Student: The target is an AlpA family phage regulatory protein from Pseudomonadota: MTTSADKNTFSPEEQFLRAWDVAKLLGISIPTVWRWAREGKLPKPVKISQRITVWKKTEIIPCVEALQAG

The starting design is an antibody Fv: VH: EVKLEESGGGLVQPGGSMKLSCAASGFAFGVNEMDWVRQSPEKGLEWVAEIQSKDDGYATNYAESVKGRFTISRDDSRSVVYLQMNNLKPEDTGIYYCTGELGLYWGQGTTLTVSS VL: DIVLTQSPASLAVSLGQRATISCRASESLSSYGLNSLNWFQQKAGQPPKFLIYAADNLDSGVPARFSGSGSGTDFSLIIHPVEEDDTAVYFCQQYISIRLTFGGGTKLEIK

Backbone model:
Amino acid sequence: MTTSADKNTFSPEEQFLRAWDVAKLLGISIPTVWRWAREGKLPKPVKISQRITVWKKTEIIPCVEALQAG
Amino acid sequence: EVKLEESGGGLVQPGGSMKLSCAASGFAFGVNEMDWVRQSPEKGLEWVAEIQSKDDGYATNYAESVKGRFTISRDDSRSVVYLQMNNLKPEDTGIYYCTGELGLYWGQGTTLTVSS
Amino acid sequence: DIVLTQSPASLAVSLGQRATISCRASESLSSYGLNSLNWFQQKAGQPPKFLIYAADNLDSGVPARFSGSGSGTDFSLIIHPVEEDDTAVYFCQQYISIRLTFGGGTKLEIK
């Protein structure tokens, strides 16, 4: 299996979330996940293949905490 | 209440042309890839084409069976995806669905019949 | 293209029993701990309906009696207990390739 060096933020223990996972974790709709990513309210996702776009779980957790701190 | 609505299907003779449209609402259309998938009794569900988002350069990809004959395009300001189909063949007959998010969202489909 | 082979092609199951539908891929659908396989349900006269994403994650509103499992090339959709409303054709779909492919479908009937 080929891992891409252009995804340079990955570690062996990295957990990846699809938009579906992010929506569940944040309690928002999938369309809102994409809108927030475009608006900069979420970290930029990483395209690990042409059909697969993910977020690092470690980058999403702070967003959960920020929403809860409100 | 994501909604996808296909239109433009109908009866056409072999060698003819047809343009399908898919109007989308209720999701972040401009940041998502969109696909056309067709269904026939003979071949089942068959992916036809995809178009990627603006951020991915609107890159397009096609099934080998339609490459060179079909062109997918999108208009993000109107939230519409199109499928221009040229040199149609009887084996292109089927129900054409517009899909988003790898099939999380499907329209009701529009029927294309290619027959003499 | 990646071939998805579903088995059985047709399945008749009594109310309350377990239905197991298999999807085998011609090459691995696993990458980065992610399984790039979705399941769809299609009832007569309707478009396919999204059921399970990434092999084992139920879409919102799908009853807990549906579950998915598997990795690599071997995947299963399990319905337990089976109810009358489950009469449909079930399809798997891979998206590890830019060229999406679908299984041939499994028709579930309640006997």

How does it sit?

Tutor: H: and L: mark the heavy and light chains, each numbered sequentially, and unprefixed residues are the target's. H:Glu33, H:Asp35 and H:Glu50 form salt bridges with Arg51, and H:Asp56 with Lys47. Heavy-chain loops cover the helical residues Ile30, Pro31 and Trp34, while the light chain meets Arg18, Trp20, Ile48 and Ile52. All structures and binding changes here are computational predictions, not observations.

Student: What happens with glutamine in place of both H:Glu101 and L:Ser97, in the two CDR3 loops?

Tutor: The mutant ranks worse than the starting parent. H:Glu101 hydrogen-bonds to Trp34 and L:Ser97 grazes Arg51, but the mutant has no reliable pose to explain the result.

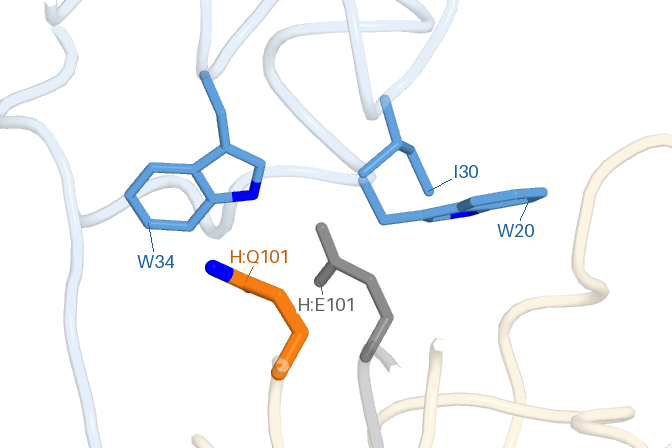
Glutamine in place of H:Glu101 near Trp20, Ile30 and Trp34, with the old side chain gray, the new orange and the target blue. The close-ups each come from a single predicted structure, whose polar contacts are dashed; the text counts only contacts that most of the models share.

Student: Leucine in place of L:Ser31 in CDR-L1, with glutamate in place of L:Tyr95 in CDR-L3?

Tutor: The modelled interaction gets stronger, and this becomes the parent. Leucine packs against Ile48, where serine has no lasting contact. Glutamate turns tyrosine's hydrogen bond with Arg18 into a salt bridge. Either the nonpolar contact or the charge pairing could be responsible.

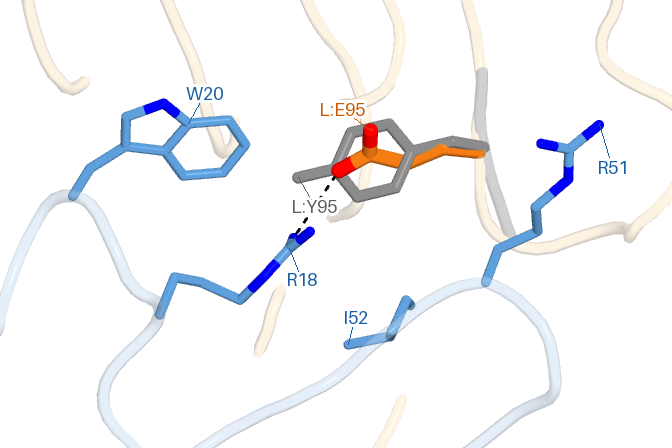
Glutamate in place of L:Tyr95, with Arg18 and Ile52.

Student: Proline in place of H:Glu33 and glutamate in place of L:Leu34, in the CDR1 loops?

Tutor: That ranks far lower, with no trustworthy pose. Proline cannot keep the salt bridge to Arg51, and glutamate puts charge near the nonpolar Phe16, Ile48 and Val54, though these explanations are tentative.

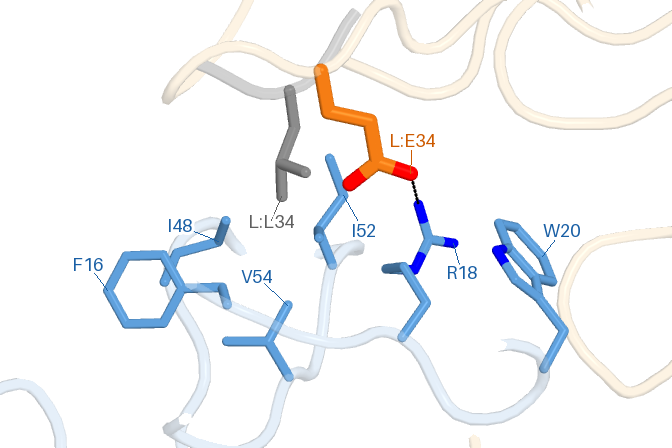
Glutamate in place of L:Leu34, with Phe16, Ile48, Ile52 and Val54.

Student: In the CDR3 loops, what about asparagine in place of H:Leu102, tryptophan in place of H:Tyr105 and threonine in place of L:Ile98?

Tutor: Together they are predicted to boost binding, and all are carried forward. Where leucine only rests against Arg51, asparagine's amide hydrogen-bonds to it, backbone included. The larger tryptophan packs on Pro31, which tyrosine only brushes. Threonine gives up packing on Gln50 and Arg51 but retains the backbone hydrogen bond.

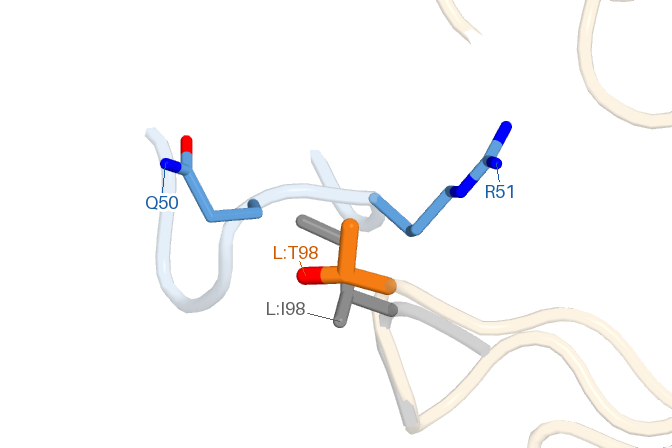
Threonine in place of L:Ile98, with Gln50 and Arg51.

Student: Asparagine in place of H:Gly26 in CDR-H1, and phenylalanine in place of H:Asn102?

Tutor: The mutant ranks far worse. Position 26 stays marginal to Pro31. Phenylalanine lies against Arg51 without asparagine's hydrogen bonds, the likelier cost.

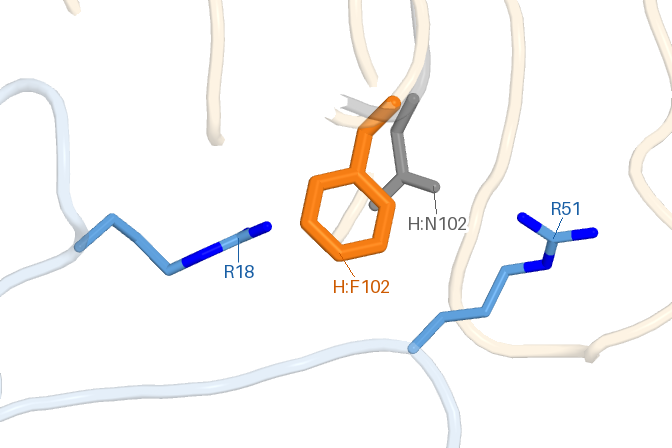
Phenylalanine in place of H:Asn102 near Arg18 and Arg51, with the old binder overlaid on the new pose.

Student: Asparagine in place of H:Glu101, with leucine in place of H:Asn102?

Tutor: The modelled interaction weakens. The shorter asparagine hardly reaches Trp34, and leucine trades the Arg51 hydrogen bonds for packing, so both positions lose polar contacts.

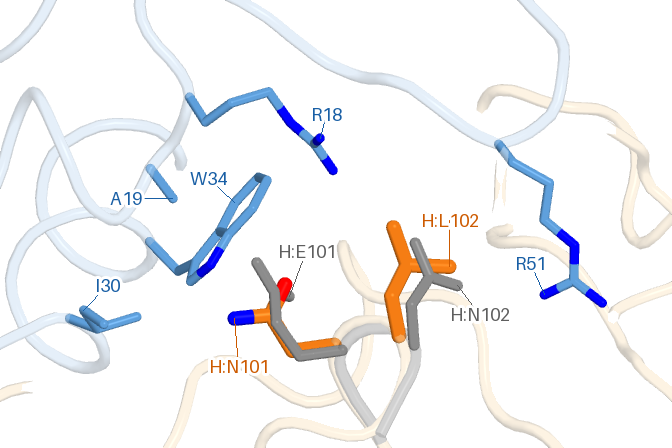
Asparagine in place of H:Glu101 and leucine in place of H:Asn102, with Trp34 and Arg51.

Student: Leucine in place of H:Asp35 in CDR-H1, phenylalanine in place of H:Leu104 in CDR-H3, and glycine in place of L:Ser36 in CDR-L1?

Tutor: These are predicted to diminish binding greatly. Phenylalanine preserves the packing on Trp20 and Ile30, and glycine loses only a faint touch on Ile52. The main suspect is leucine, which removes a salt bridge to Arg51.

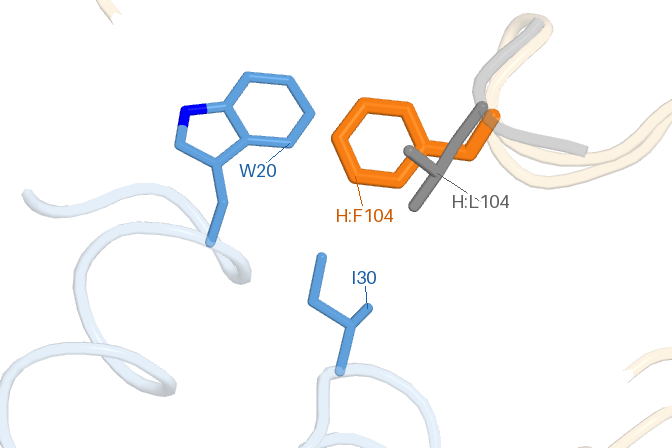
Phenylalanine in place of H:Leu104, with Trp20 and Ile30.

Student: Asparagine in place of L:Ser36, and leucine in place of L:Ile96 in CDR-L3?

Tutor: This ranks lower. Asparagine gains packing on Ile52, and position 96 still just skims Ser49 and Ile52, so the contacts don't explain the drop.

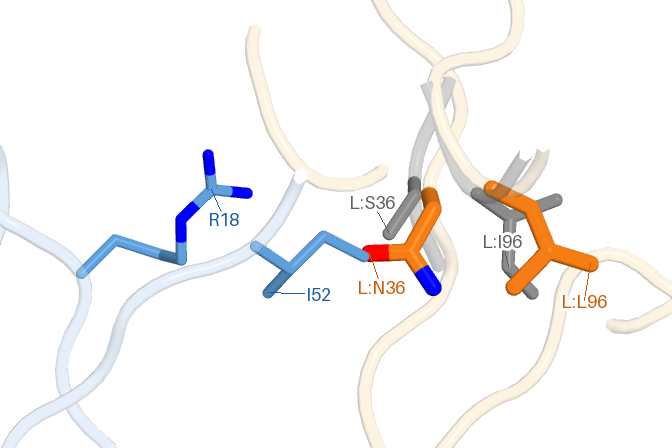
Asparagine in place of L:Ser36 and leucine in place of L:Ile96, with Arg18 and Ile52.

Student: Tyrosine in place of L:Leu31, and methionine in place of the framework's L:Tyr53?

Tutor: The pair ranks worse. The new tyrosine keeps the Ile48 packing, bonds to its backbone and reaches Ser49. Methionine stays on Trp20 but lacks the hydroxyl that bonds to Asp21, which may outweigh those gains.

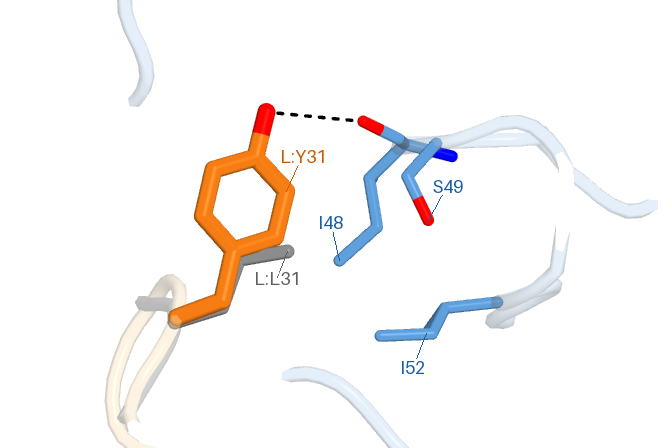
Tyrosine in place of L:Leu31, with Ile48, Ser49 and Ile52.

Student: Leucine in place of H:Asn102 and serine in place of L:Leu31?

Tutor: The modelled interaction gets weaker. These reversions remove hydrogen bonds to Arg51 and packing on Ile48, suggesting that at least one of those matters.

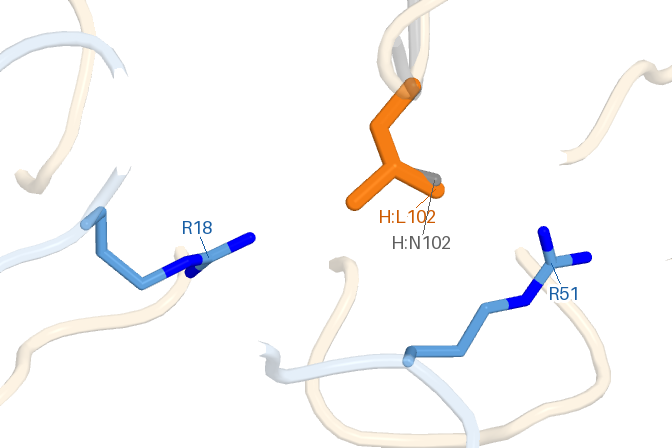
Leucine in place of H:Asn102 near Arg18 and Arg51, with the old binder overlaid on the new pose.

Student: Aspartate in place of L:Leu31, tyrosine in place of L:Glu95, and tryptophan in place of L:Leu100 in CDR-L3?

Tutor: It ranks much lower. Aspartate abandons Ile48, and tyrosine reduces the Arg18 salt bridge to a hydrogen bond and packing. Tryptophan still contacts Arg51, but H:Asn102 loses a hydrogen bond there, perhaps through crowding.

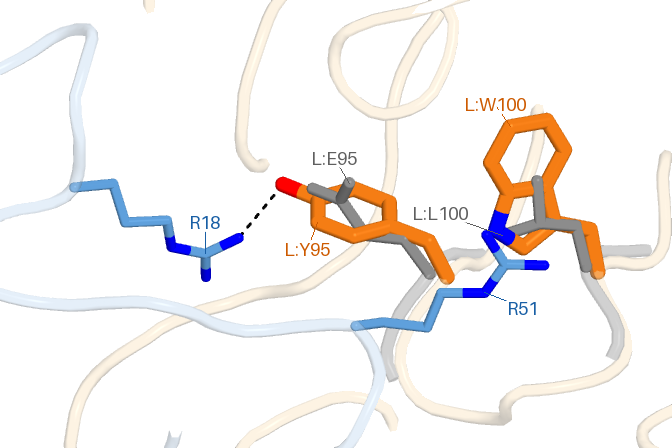
Tyrosine in place of L:Glu95 and tryptophan in place of L:Leu100 near Arg18 and Arg51, with the old binder overlaid on the new pose.

Student: Alanine in place of L:Tyr53, and glutamate in place of L:Asp59 in CDR-L2?

Tutor: They are predicted to diminish binding. Alanine still touches Trp20 but loses Asp21, and glutamate loses a slight Trp20 contact. H:Leu104 and L:Phe50 also leave Trp20, so tyrosine's ring may support that cluster.

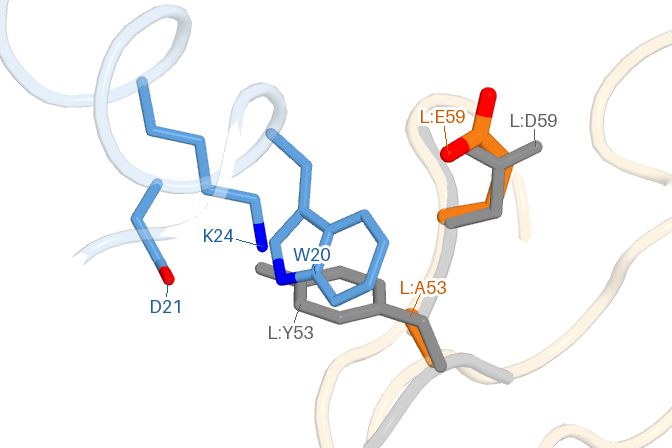
Alanine in place of L:Tyr53 and glutamate in place of L:Asp59, with Trp20, Asp21 and Lys24.

Student: Isoleucine in place of H:Gly26, with glycine in place of H:Asp35?

Tutor: The modelled interaction is far weaker. Neither new residue holds a target contact, and hydrogen bonding to Trp34 goes too. Losing the Arg51 salt bridge again accompanies a large drop.

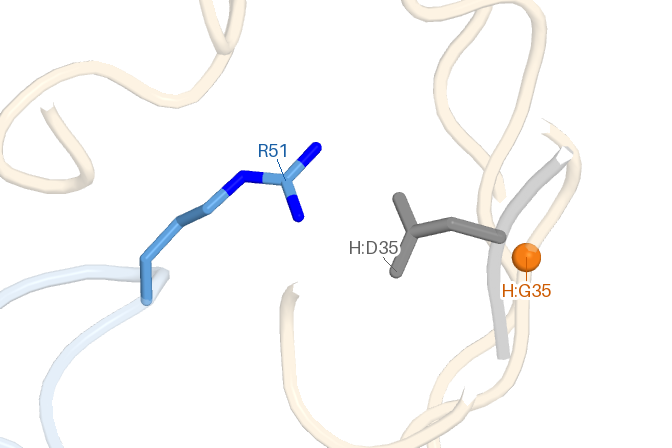
Glycine in place of H:Asp35, with Arg51.

Student: Glutamate in place of H:Asp35, and alanine in place of L:Thr98?

Tutor: This ranks far worse, although the salt bridge and position 98's backbone hydrogen bond to Arg51 both survive. H:Leu104 leaves Trp20, but the contacts don't account for so large a fall. Glutamate's extra length may fit poorly.

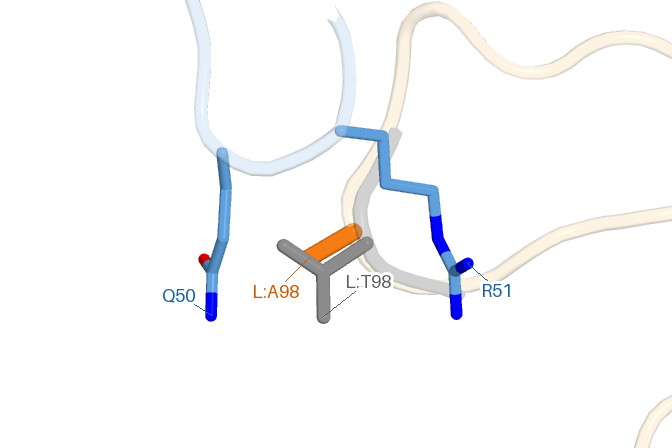
Alanine in place of L:Thr98, with Gln50 and Arg51.

Student: Methionine in place of H:Glu101, and leucine in place of L:Ser36?

Tutor: The mutant ranks higher and becomes the parent. Methionine sacrifices the Trp34 hydrogen bond but packs across Trp20, Ile30 and Trp34, a patch that plausibly suits a long, nonpolar chain. Leucine firms up serine's faint Ile52 contact. Neither can be credited alone.

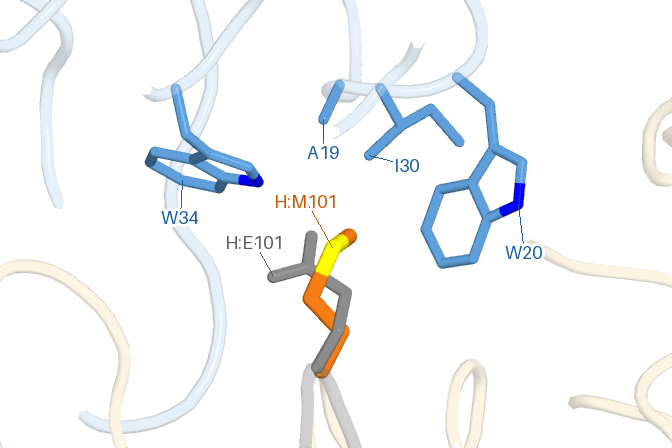
Methionine in place of H:Glu101, with Trp20, Ile30 and Trp34.

Student: Glutamine in place of H:Asp56 in CDR-H2, asparagine in place of L:Asp59, and aspartate in place of L:Glu95?

Tutor: The modelled interaction weakens. Neutral glutamine loses the Lys47 salt bridge, though H:Glu33 picks one up. Asparagine keeps this parent's hydrogen bond to Trp20. The shorter aspartate still pairs with Arg18 but no longer packs on Ile52.

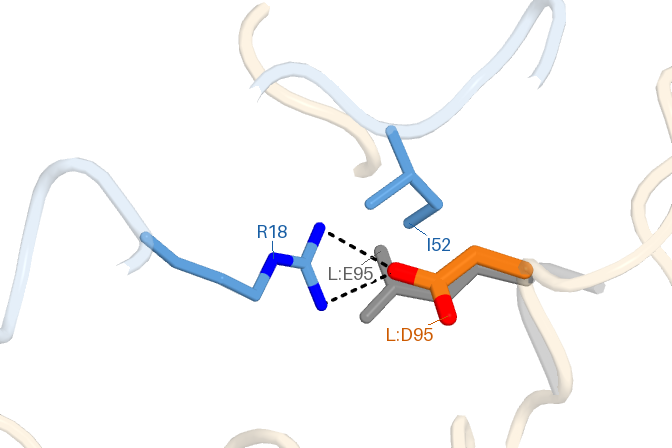
Aspartate in place of L:Glu95, with Arg18 and Ile52.

Student: Alanine in place of H:Gln52 in CDR-H2, with tyrosine in place of L:Ser97?

Tutor: That ranks lower. Alanine loses light contacts with Lys47 and Gln50, and H:Asp56 stops packing on Lys47, so glutamine may steady that corner. Tyrosine, like serine, only grazes Arg51.

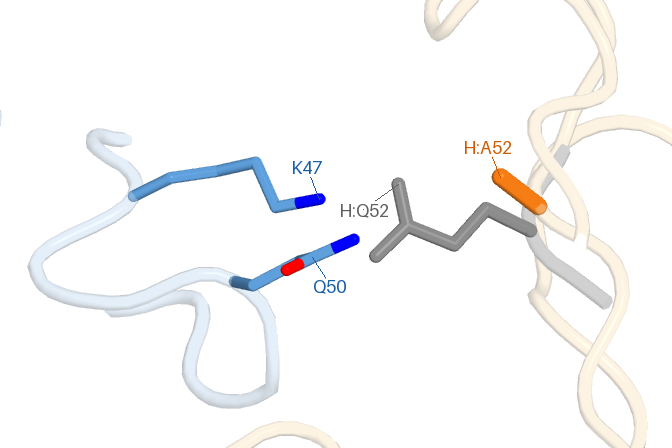
Alanine in place of H:Gln52, with Lys47 and Gln50.

Student: Leucine in place of H:Glu33, and isoleucine in place of L:Tyr32 in CDR-L1?

Tutor: It ranks about the same, so the parent stays. H:Glu33 is only peripheral in this parent, and leucine packs on Arg51. Isoleucine keeps Phe16 and Ile48 but loses Phe10. Gains and losses may cancel.

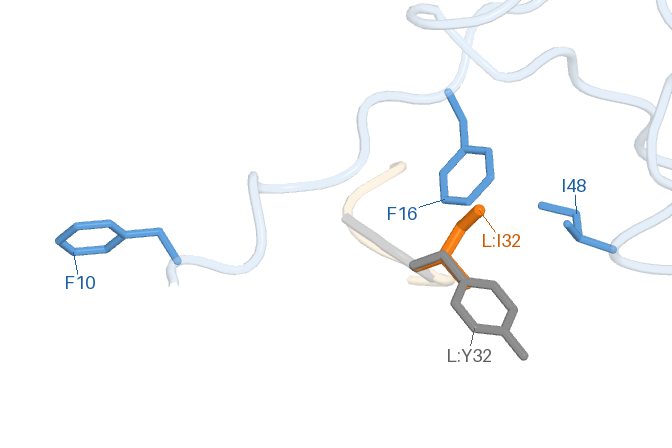
Isoleucine in place of L:Tyr32, with Phe10, Phe16 and Ile48.

Student: Which design is best overall?

Tutor: The current parent, carrying H:Met101, H:Asn102, H:Trp105, L:Leu31, L:Leu36, L:Glu95 and L:Thr98. It ranks far better than the start, with a moderately confident predicted interface: VH: EVKLEESGGGLVQPGGSMKLSCAASGFAFGVNEMDWVRQSPEKGLEWVAEIQSKDDGYATNYAESVKGRFTISRDDSRSVVYLQMNNLKPEDTGIYYCTGMNGLWWGQGTTLTVSS VL: DIVLTQSPASLAVSLGQRATISCRASESLSLYGLNLLNWFQQKAGQPPKFLIYAADNLDSGVPARFSGSGSGTDFSLIIHPVEEDDTAVYFCQQEISTRLTFGGGTKLEIK

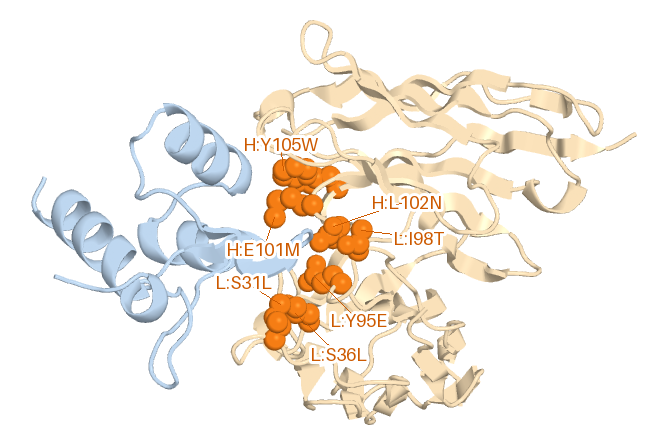
The final complex, with the target pale blue, the binder pale orange and changed side chains as orange spheres.

Student: What does this target want from a binder?

Tutor: Every mutant combines substitutions, so individual preferences are inferences. The predictions favor surrounding Arg51 with the acidic H:Asp35 and H:Glu50 and the hydrogen-bonding H:Asn102. They also favor L:Glu95 opposite Arg18, H:Asp56 opposite Lys47, and L:Tyr53 spanning Trp20 and Asp21.

Nonpolar side chains suit the rest: H:Met101, H:Leu104 and H:Trp105 over Trp20, Ile30, Pro31 and Trp34, with L:Leu31 on Ile48 and L:Leu36 on Ile52.

The predictions disfavor replacing H:Asp35, even with glutamate, making H:Asn102 nonpolar, removing the ring of L:Tyr53, or putting acidic residues beside Ile48.